# Fitting a helical minibinder to a DUF3168 domain

How does a helical protein cover a patch of β-sheet where hydrophobic side chains lie among charged ones? It has to bury the greasy surface while leaving the charges, and the backbone of neighbouring loops, either a partner or access to water. That is the problem posed by our target, a DUF3168 domain-containing protein from Xanthomonadaceae.

Here is the target: MADSPRKQLLAAMKDVLSIITTANGFNTDAGLNVTTEPAQIPGTLTEPVLALLIEKQQRPADAAAVARTRLTTLIVAVRVPADLDEAQDRLDDVISDVEAAMDQSSMERFPVGVQWPRYVGVDFGQPVAGLGWNGALISYQTHIPIR

And here is our 71-residue starting minibinder: SDREAIILAAGQFFLLLVEKRGGHDPDDISRSALAIFEFFFGDELEIDPDDEDEALETAQEVLRLAEEARQ

Predicted structure:
Amino acid sequence: MADSPRKQLLAAMKDVLSIITTANGFNTDAGLNVTTEPAQIPGTLTEPVLALLIEKQQRPADAAAVARTRLTTLIVAVRVPADLDEAQDRLDDVISDVEAAMDQSSMERFPVGVQWPRYVGVDFGQPVAGLGWNGALISYQTHIPIR
Amino acid sequence: SDREAIILAAGQFFLLLVEKRGGHDPDDISRSALAIFEFFFGDELEIDPDDEDEALETAQEVLRLAEEARQ
Repeated sequence: MADSPRKQLLAAMKDVLSIITTANGFNTDAGLNVTTEPAQIPGTLTEPVLALLIEKQQRPADAAAVARTRLTTLIVAVRVPADLDEAQDRLDDVISDVEAAMDQSSMERFPVGVQWPRYVGVDFGQPVAGLGWNGALISYQTHIPIR
Repeated sequence: SDREAIILAAGQFFLLLVEKRGGHDPDDISRSALAIFEFFFGDELEIDPDDEDEALETAQEVLRLAEEARQ
């Protein structure tokens, strides 16, 4: 029995983001800590973490696509350890790496019938003194098969 | 650090990051928003990872505090 299109999408996204390492020429090693089952992250963790989840699925705007696909919004949640004075720079390094990894990806990494996810936007967190990390939500959209 | 200041910052961050289209009602938090909240703040707020009711109640209180502070 095959995994659902949603599970296949998340697995493919995880594989794409897992390339984010300094060994592969990226700014960060965020690809070492990518999860599709977001859970509590230890407050003492000193590494960036990426969590993948589907925020929602919607009826496509294109009437020809409605019967076969759903517009699917993905969130890449970013948590970056940082002191207040470097929080913005460190967060930007991780966001830039996510953008680069997604831009370098190929159609072969995604299941048949899955549209290559397109960048929608980033919502930045506010650095807070004493918090010890900064965060952001990066949104991508794709059309995936219903079945 | 001041736990109340952290809770307020968490609420502002949570509002900004997860509840863009009317989902910031404390009584109507989506599963995705709750998952993101726990990802960012669960350990900091000492939420039992197996207690979804505690997580929901905490997220609701954080949102209320953030909304009151914006008034």

Every structure and binding outcome here is predicted by a model, and none is measured.

At the start, binder helix 1 lays F13 against target G125, W133 and G135, while helix 2 sets F39 and F40 on the sheet around target A77 and R79. A script picks the swaps, and we compare each mutant with the reference, the best design so far.

## 1. L17I

With L17I, in helix 1, predicted binding is about unchanged. Isoleucine branches closer to the backbone than leucine, but the two are equal in size and both rest against target L137. We keep the starting design.

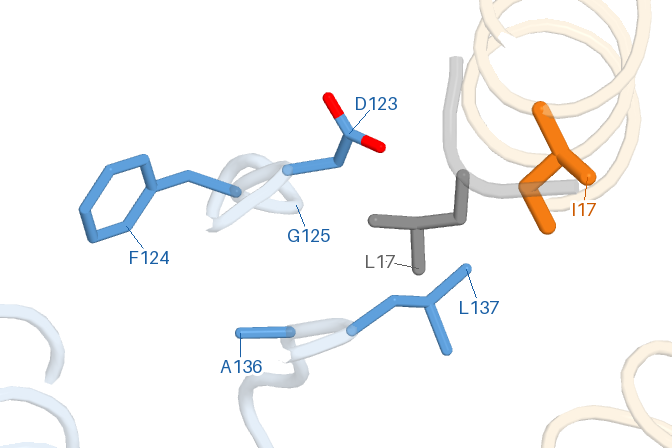
L17I beside target D123, F124, G125, A136 and L137, with the old side chain gray, the new one orange and the target's residues blue. In every panel, a dashed line is a polar contact in that particular model; the description keeps to bonds found in a majority of the models.

## 2. F39M

F39M is strongly disfavored by the calculation. The ring of this helix 2 residue nestles among target P38, I41, V49, A51, A77 and R79. Methionine keeps much of that company and makes a backbone hydrogen bond to R79, but loses A77. The binder also shifts, and its I36 and F40 leave target L137. A flexible chain probably anchors the helix less well than a broad ring.

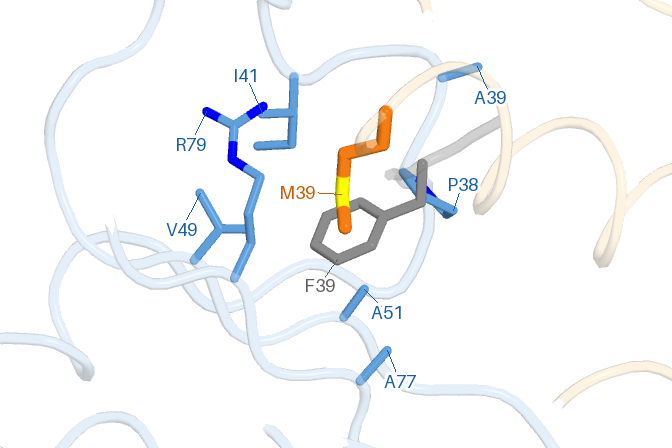
F39M among target P38, I41, V49, A51, A77 and R79.

## 3. A9E/G23Q

A9E/G23Q is expected to be a stronger binder and becomes the reference. In helix 1, glutamate keeps alanine's contact with target V128 and reaches far enough to hydrogen-bond to the backbone of G130. Binder Q23, in a loop, only grazes target E55. Binder F13 and L16 gain packing, although the salt bridge from binder E44 to target R79 goes. E9 looks the likelier contributor, but the swaps arrive together.

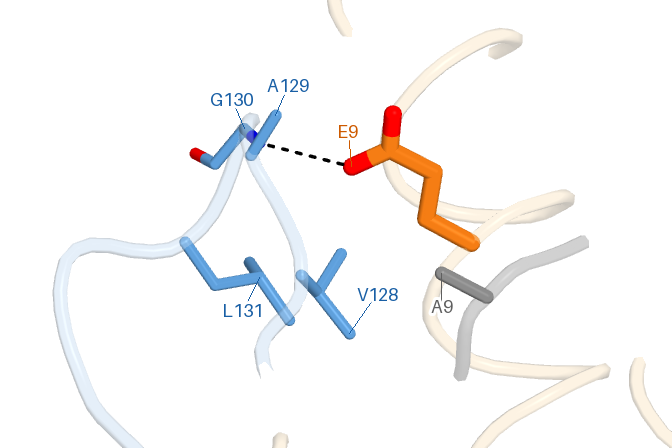
A9E beside target V128, A129, G130 and L131.

## 4. L17I

On this new reference, L17I is disfavored by the calculation. Leucine now touches target D123 as well as L137, whereas isoleucine reaches only L137, and binder F13 loses target Q126. The effect of this swap seems to depend on its surroundings.

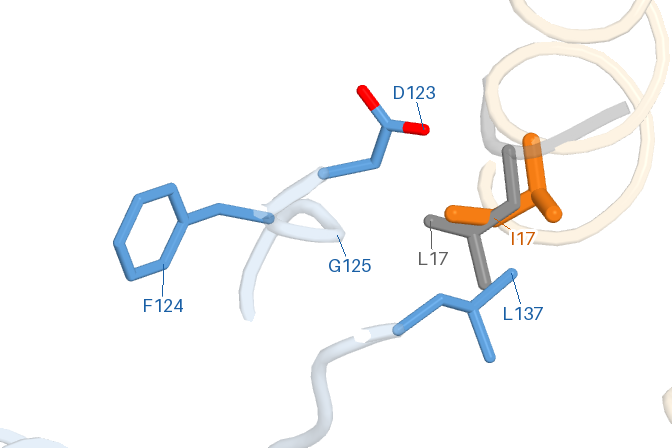
L17I with target D123, F124, G125 and L137.

## 5. L16S/L17I/D53A

The calculation favors L16S/L17I/D53A, and we carry all three forward. Binder L16 lies against target G125 and Q126; serine instead hydrogen-bonds to the Q126 backbone. Binder I17 now keeps target D123 and L137 and adds A136, perhaps because its smaller neighbour lets the helix settle differently. Position 53, in helix 3, has no lasting target contact either way.

Helix 2 gains polar links too, from binder D43 to the target's G43 backbone and from binder E44 to target R79 and W133. We cannot credit any one swap.

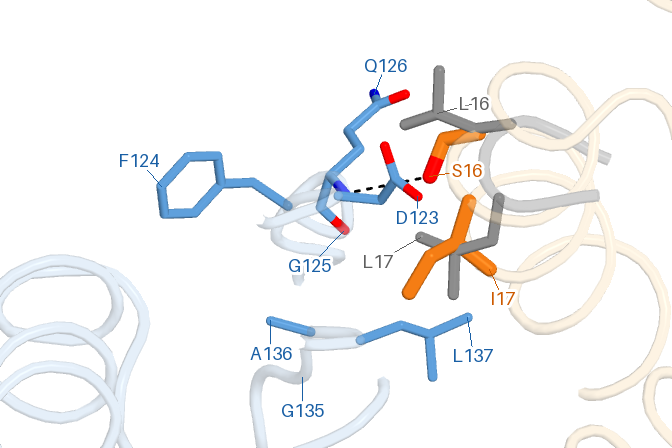
L16S/L17I against target D123, G125, Q126, A136 and L137.

## 6. E9F/K20F/P49M

E9F/K20F/P49M is expected to be a much weaker binder. Binder F9 still covers the target loop from V128 to L131. Binder F20 stays against target D123 but loses lysine's hydrogen bond to the F124 backbone, and loop residue 49 moves from target Q40 to A39. Putting a ring where a positive charge lies beside an aspartate is plausibly costly, though any of these swaps may contribute.

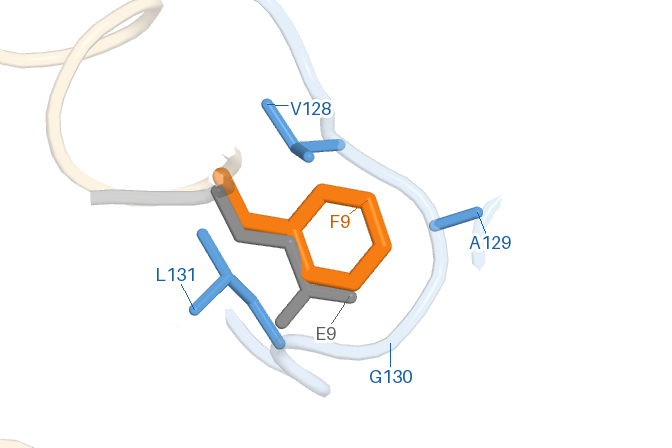
E9F next to target V128, A129, G130 and L131.

## 7. R21N/F39L/P49E

The calculation heavily disfavors R21N/F39L/P49E. It cannot place this mutant reliably, so we reason from what is removed. Binder R21 forms salt bridges with target E55 and D123, lies across I75 and L137, and hydrogen-bonds to S139. Short, neutral asparagine could hardly do all that. The binder also gives up its F39 ring and the proline that meets target Q40.

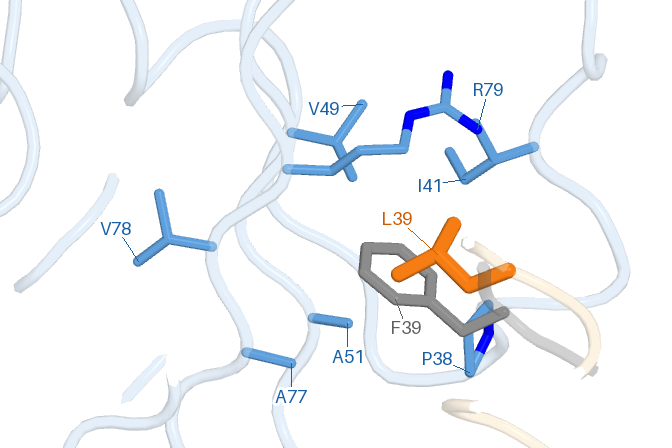
F39L with target P38, I41, V49, A51, A77, V78 and R79.

## 8. D43N/E44L

D43N/E44L comes out about level in the calculation, so the reference stands. In helix 2, asparagine hydrogen-bonds to the backbone of target I41, where aspartate uses that of G43. Leucine gives up glutamate's bonds to target R79 and W133 and merely brushes L131. These two charges appear dispensable here, although added packing by binder E38 and F39 may compensate.

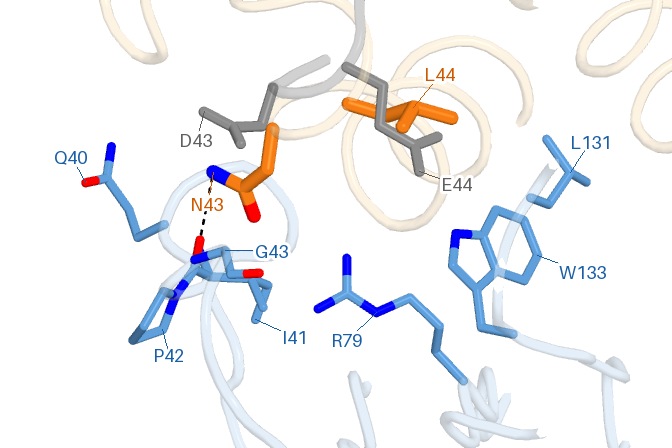
D43N/E44L near target Q40, I41, G43, R79, L131 and W133.

## 9. E9A/E46G

We expect a weaker binder from E9A/E46G. Alanine still touches target V128 and L131 but misses G130, and binder I17 loses target D123 and A136. That fits a benefit from glutamate's reach. Loop position 46 has no persistent target contact before or after, but glycine could loosen the loop, so the cause remains open.

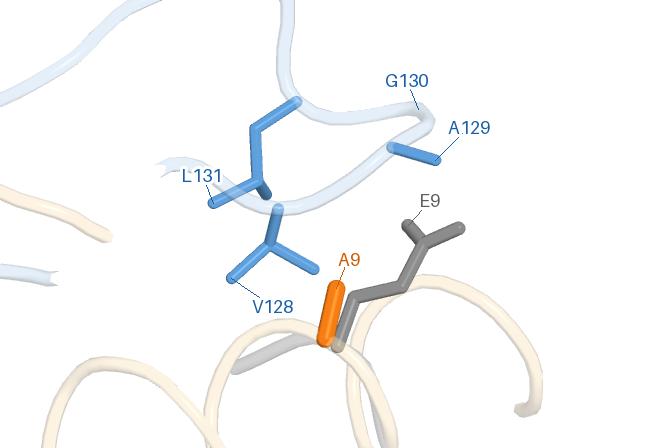
E9A alongside target V128, A129, G130 and L131.

## 10. S16N

S16N is disfavored by the calculation. Asparagine hydrogen-bonds to the target backbone at F124, where serine uses Q126. Next door, binder I17 trades target D123 and A136 for G125. The longer side chain probably suits this stretch of backbone less well, even though it finds a partner.

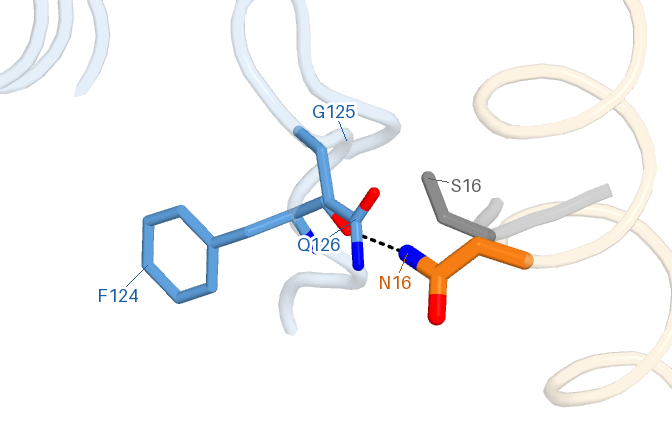
S16N beside target F124, G125 and Q126.

## 11. F41H

F41H is expected to bind more strongly and becomes the reference. This helix 2 phenylalanine touches target L131 and W133, and histidine keeps only W133. Elsewhere, binder S16, I17 and E38 gain packing against target Q126, G125 and A39 respectively, while some other contacts disappear. A smaller, more polar ring may let the helices seat better, but its own contacts don't explain the gain.

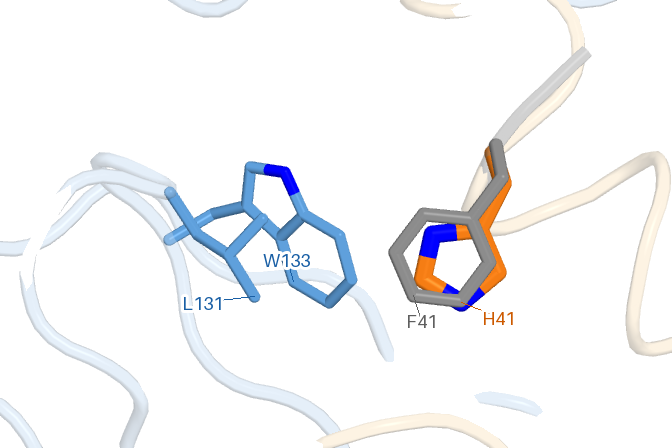
F41H with target L131 and W133.

## 12. E9Q/F13R/S32M

E9Q/F13R/S32M is strongly disfavored by the calculation. Binder F13 covers target G125, L131, W133 and G135, where the glycines leave room for a flat ring. Arginine hydrogen-bonds to the backbone of target Q126 and W133 but leaves both glycines. Binder Q9 retains only target V128, M32 adds target L53 to serine's contact with E55, and binder S16 loses target Q126. Losing the ring is a plausible cause, though untested alone.

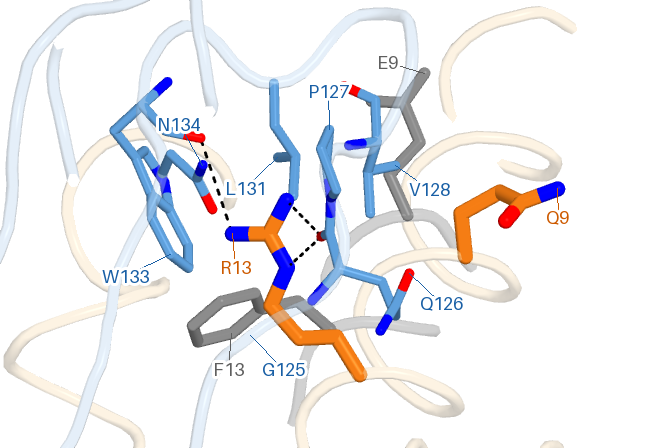
E9Q/F13R among target G125, Q126, V128, L131 and W133.

## 13. S32A/E44D

For S32A/E44D, the prediction is a far weaker binder. No dependable complex emerges. In the reference, these helix 2 residues do modest work: S32 touches target E55, and E44 skims target L45, L131 and W133. Those contacts don't account for so large an effect from removing a hydroxyl and shortening an acid.

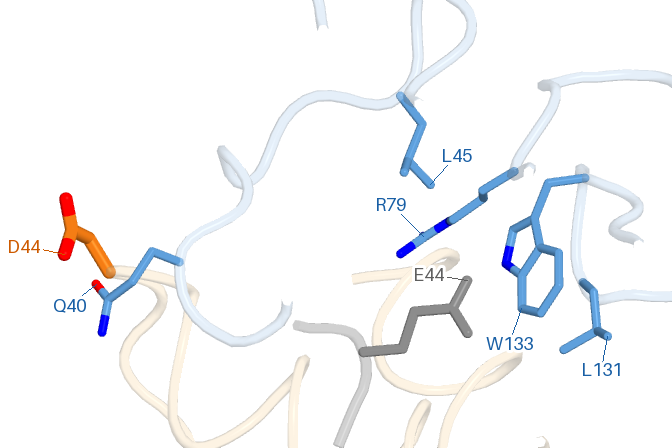
E44D laid onto the reference pose, near target Q40, L45, R79, L131 and W133.

## 14. R21E/F39K

The calculation sharply disfavors R21E/F39K. The mutant's placement is uncertain, but the reference suggests two problems. Glutamate at binder position 21 would face the like charges of target E55 and D123. Lysine at 39 would bring a charge into the hydrophobic patch around target I41, V49 and A77, close to the positive R79.

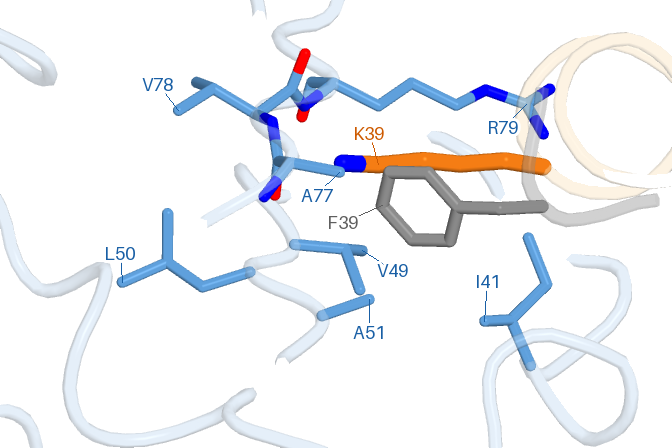
F39K laid onto the reference pose, among target I41, V49, A51, A77 and R79.

## 15. S32A/D43A

S32A/D43A is expected to bind much more weakly, and the model settles on no convincing arrangement. The swaps remove the binder's hydroxyl beside target E55 and the salt bridge that binder D43 now makes with target R79. Either loss might matter, but we have no new contacts to check.

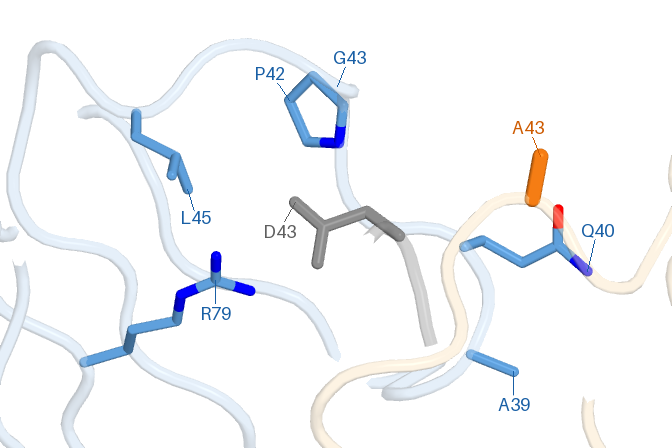
D43A laid onto the reference pose, near target Q40, P42, G43, L45 and R79.

## 16. S30T/E38Q

S30T/E38Q is neither favored nor disfavored by the calculation, and we keep the reference. Binder loop position 30 has no regular target partner as serine or threonine. In helix 2, glutamine leans on target A39 just as glutamate does, a contact that should need no charge.

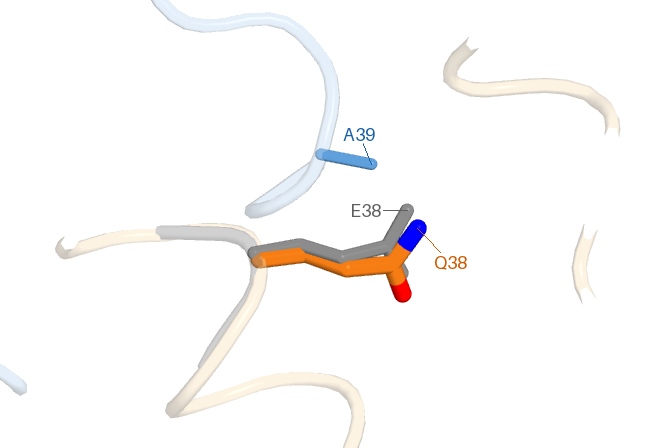
E38Q beside target A39.

## 17. S32A/A66G

A much weaker binder is predicted for S32A/A66G, with no trustworthy bound position. Alanine again replaces the serine beside target E55. Binder A66 makes no sustained target contact, but glycine there could destabilize helix 3. We cannot separate these effects.

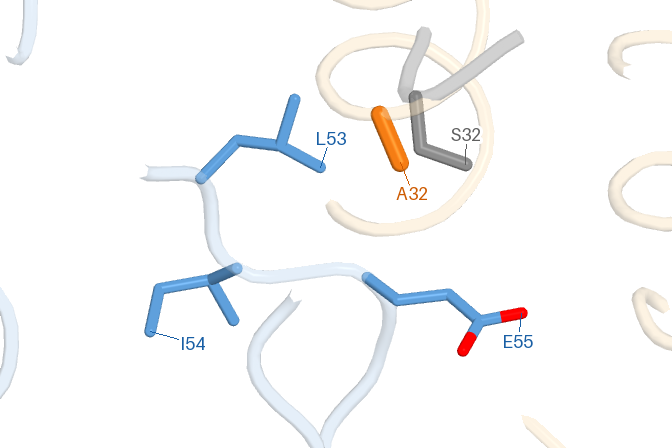
S32A with target L53, I54 and E55.

## 18. S32A/E38Q/D43A

S32A/E38Q/D43A is expected to bind about as well as the reference, which stays. Binder A32 and Q38 preserve the contacts with target E55 and A39. Binder A43 loses the salt bridge to target R79 and just grazes I41, while binder I36 gains target L53.

Notice that only E38Q separates this mutant from the heavily disfavored S32A/D43A. The contacts don't explain that recovery, and we cannot call either S32 or D43 essential.

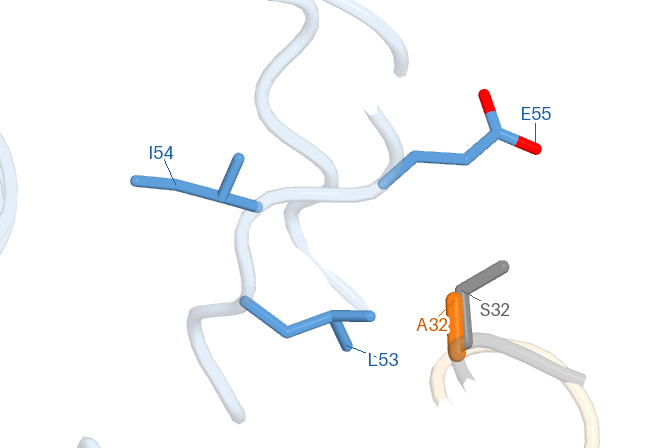
S32A next to target L53, I54 and E55.

## 19. Q12E/D43E

Q12E/D43E leaves predicted binding essentially unchanged and is not adopted. In helix 1, E12 keeps glutamine's contact with target V128 and adds a hydrogen bond to Q126. Binder E43 rests against target G43 instead of pairing with R79, and binder F40 loses its backbone hydrogen bond to that arginine. The gains and losses may simply cancel.

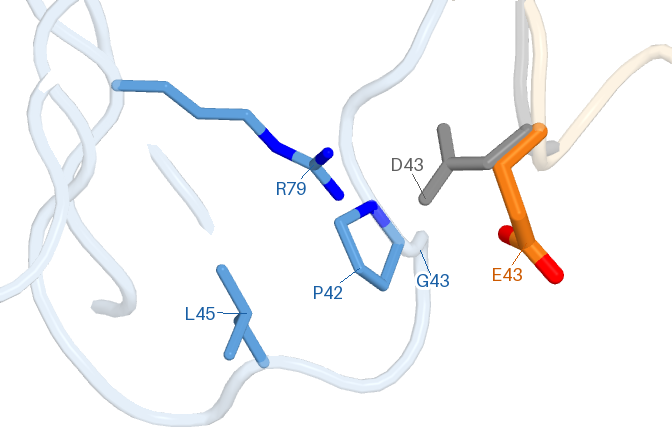
D43E near target P42, G43, L45 and R79.

## What this target wants

The best design is mutant 11, which carries A9E/L16S/L17I/G23Q/F41H/D53A. It is expected to be a far stronger binder than the start, and its interface is predicted with confidence.

Here is its sequence: SDREAIILEAGQFFLSIVEKRGQHDPDDISRSALAIFEFFHGDELEIDPDDEAEALETAQEVLRLAEEARQ

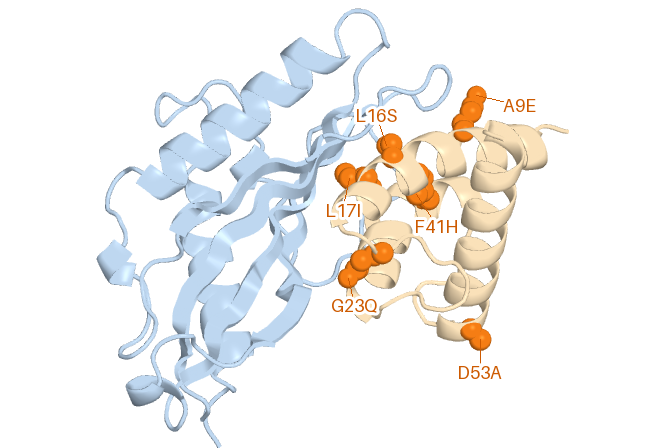
The whole final complex, with the target pale blue, the binder pale orange and the side chains that differ from the start as orange spheres.

The predictions favor an aromatic centre. Binder F39 fills the patch around target I41, V49 and A77, F13 covers target G125 and G135, and F40 joins I17 and I36 on target L137. Among the rings, the evidence is most direct for F39: F13 changes only alongside other swaps, and F40 is never varied.

Around that centre, they favor polar side chains of suitable reach: glutamate at binder position 9 against the target's V128 to L131 loop, a small serine at 16 for the target's Q126 backbone, and histidine at 41 beside target W133. Isoleucine at 17 is favored only in the combination that includes S16. Positive K20 and R21 on the binder complement target D123, with R21 also reaching E55, though neither is tested alone. Binder positions 38, 43 and 44 tolerate losing their charge in some combinations.

The predictions argue against replacing F39 or lengthening S16 to asparagine and, less directly, against charging position 13 or removing the positive charges at 20 and 21. They also favor leaving S32 alone, since most mutants that change it, though not all, are expected to be far weaker binders.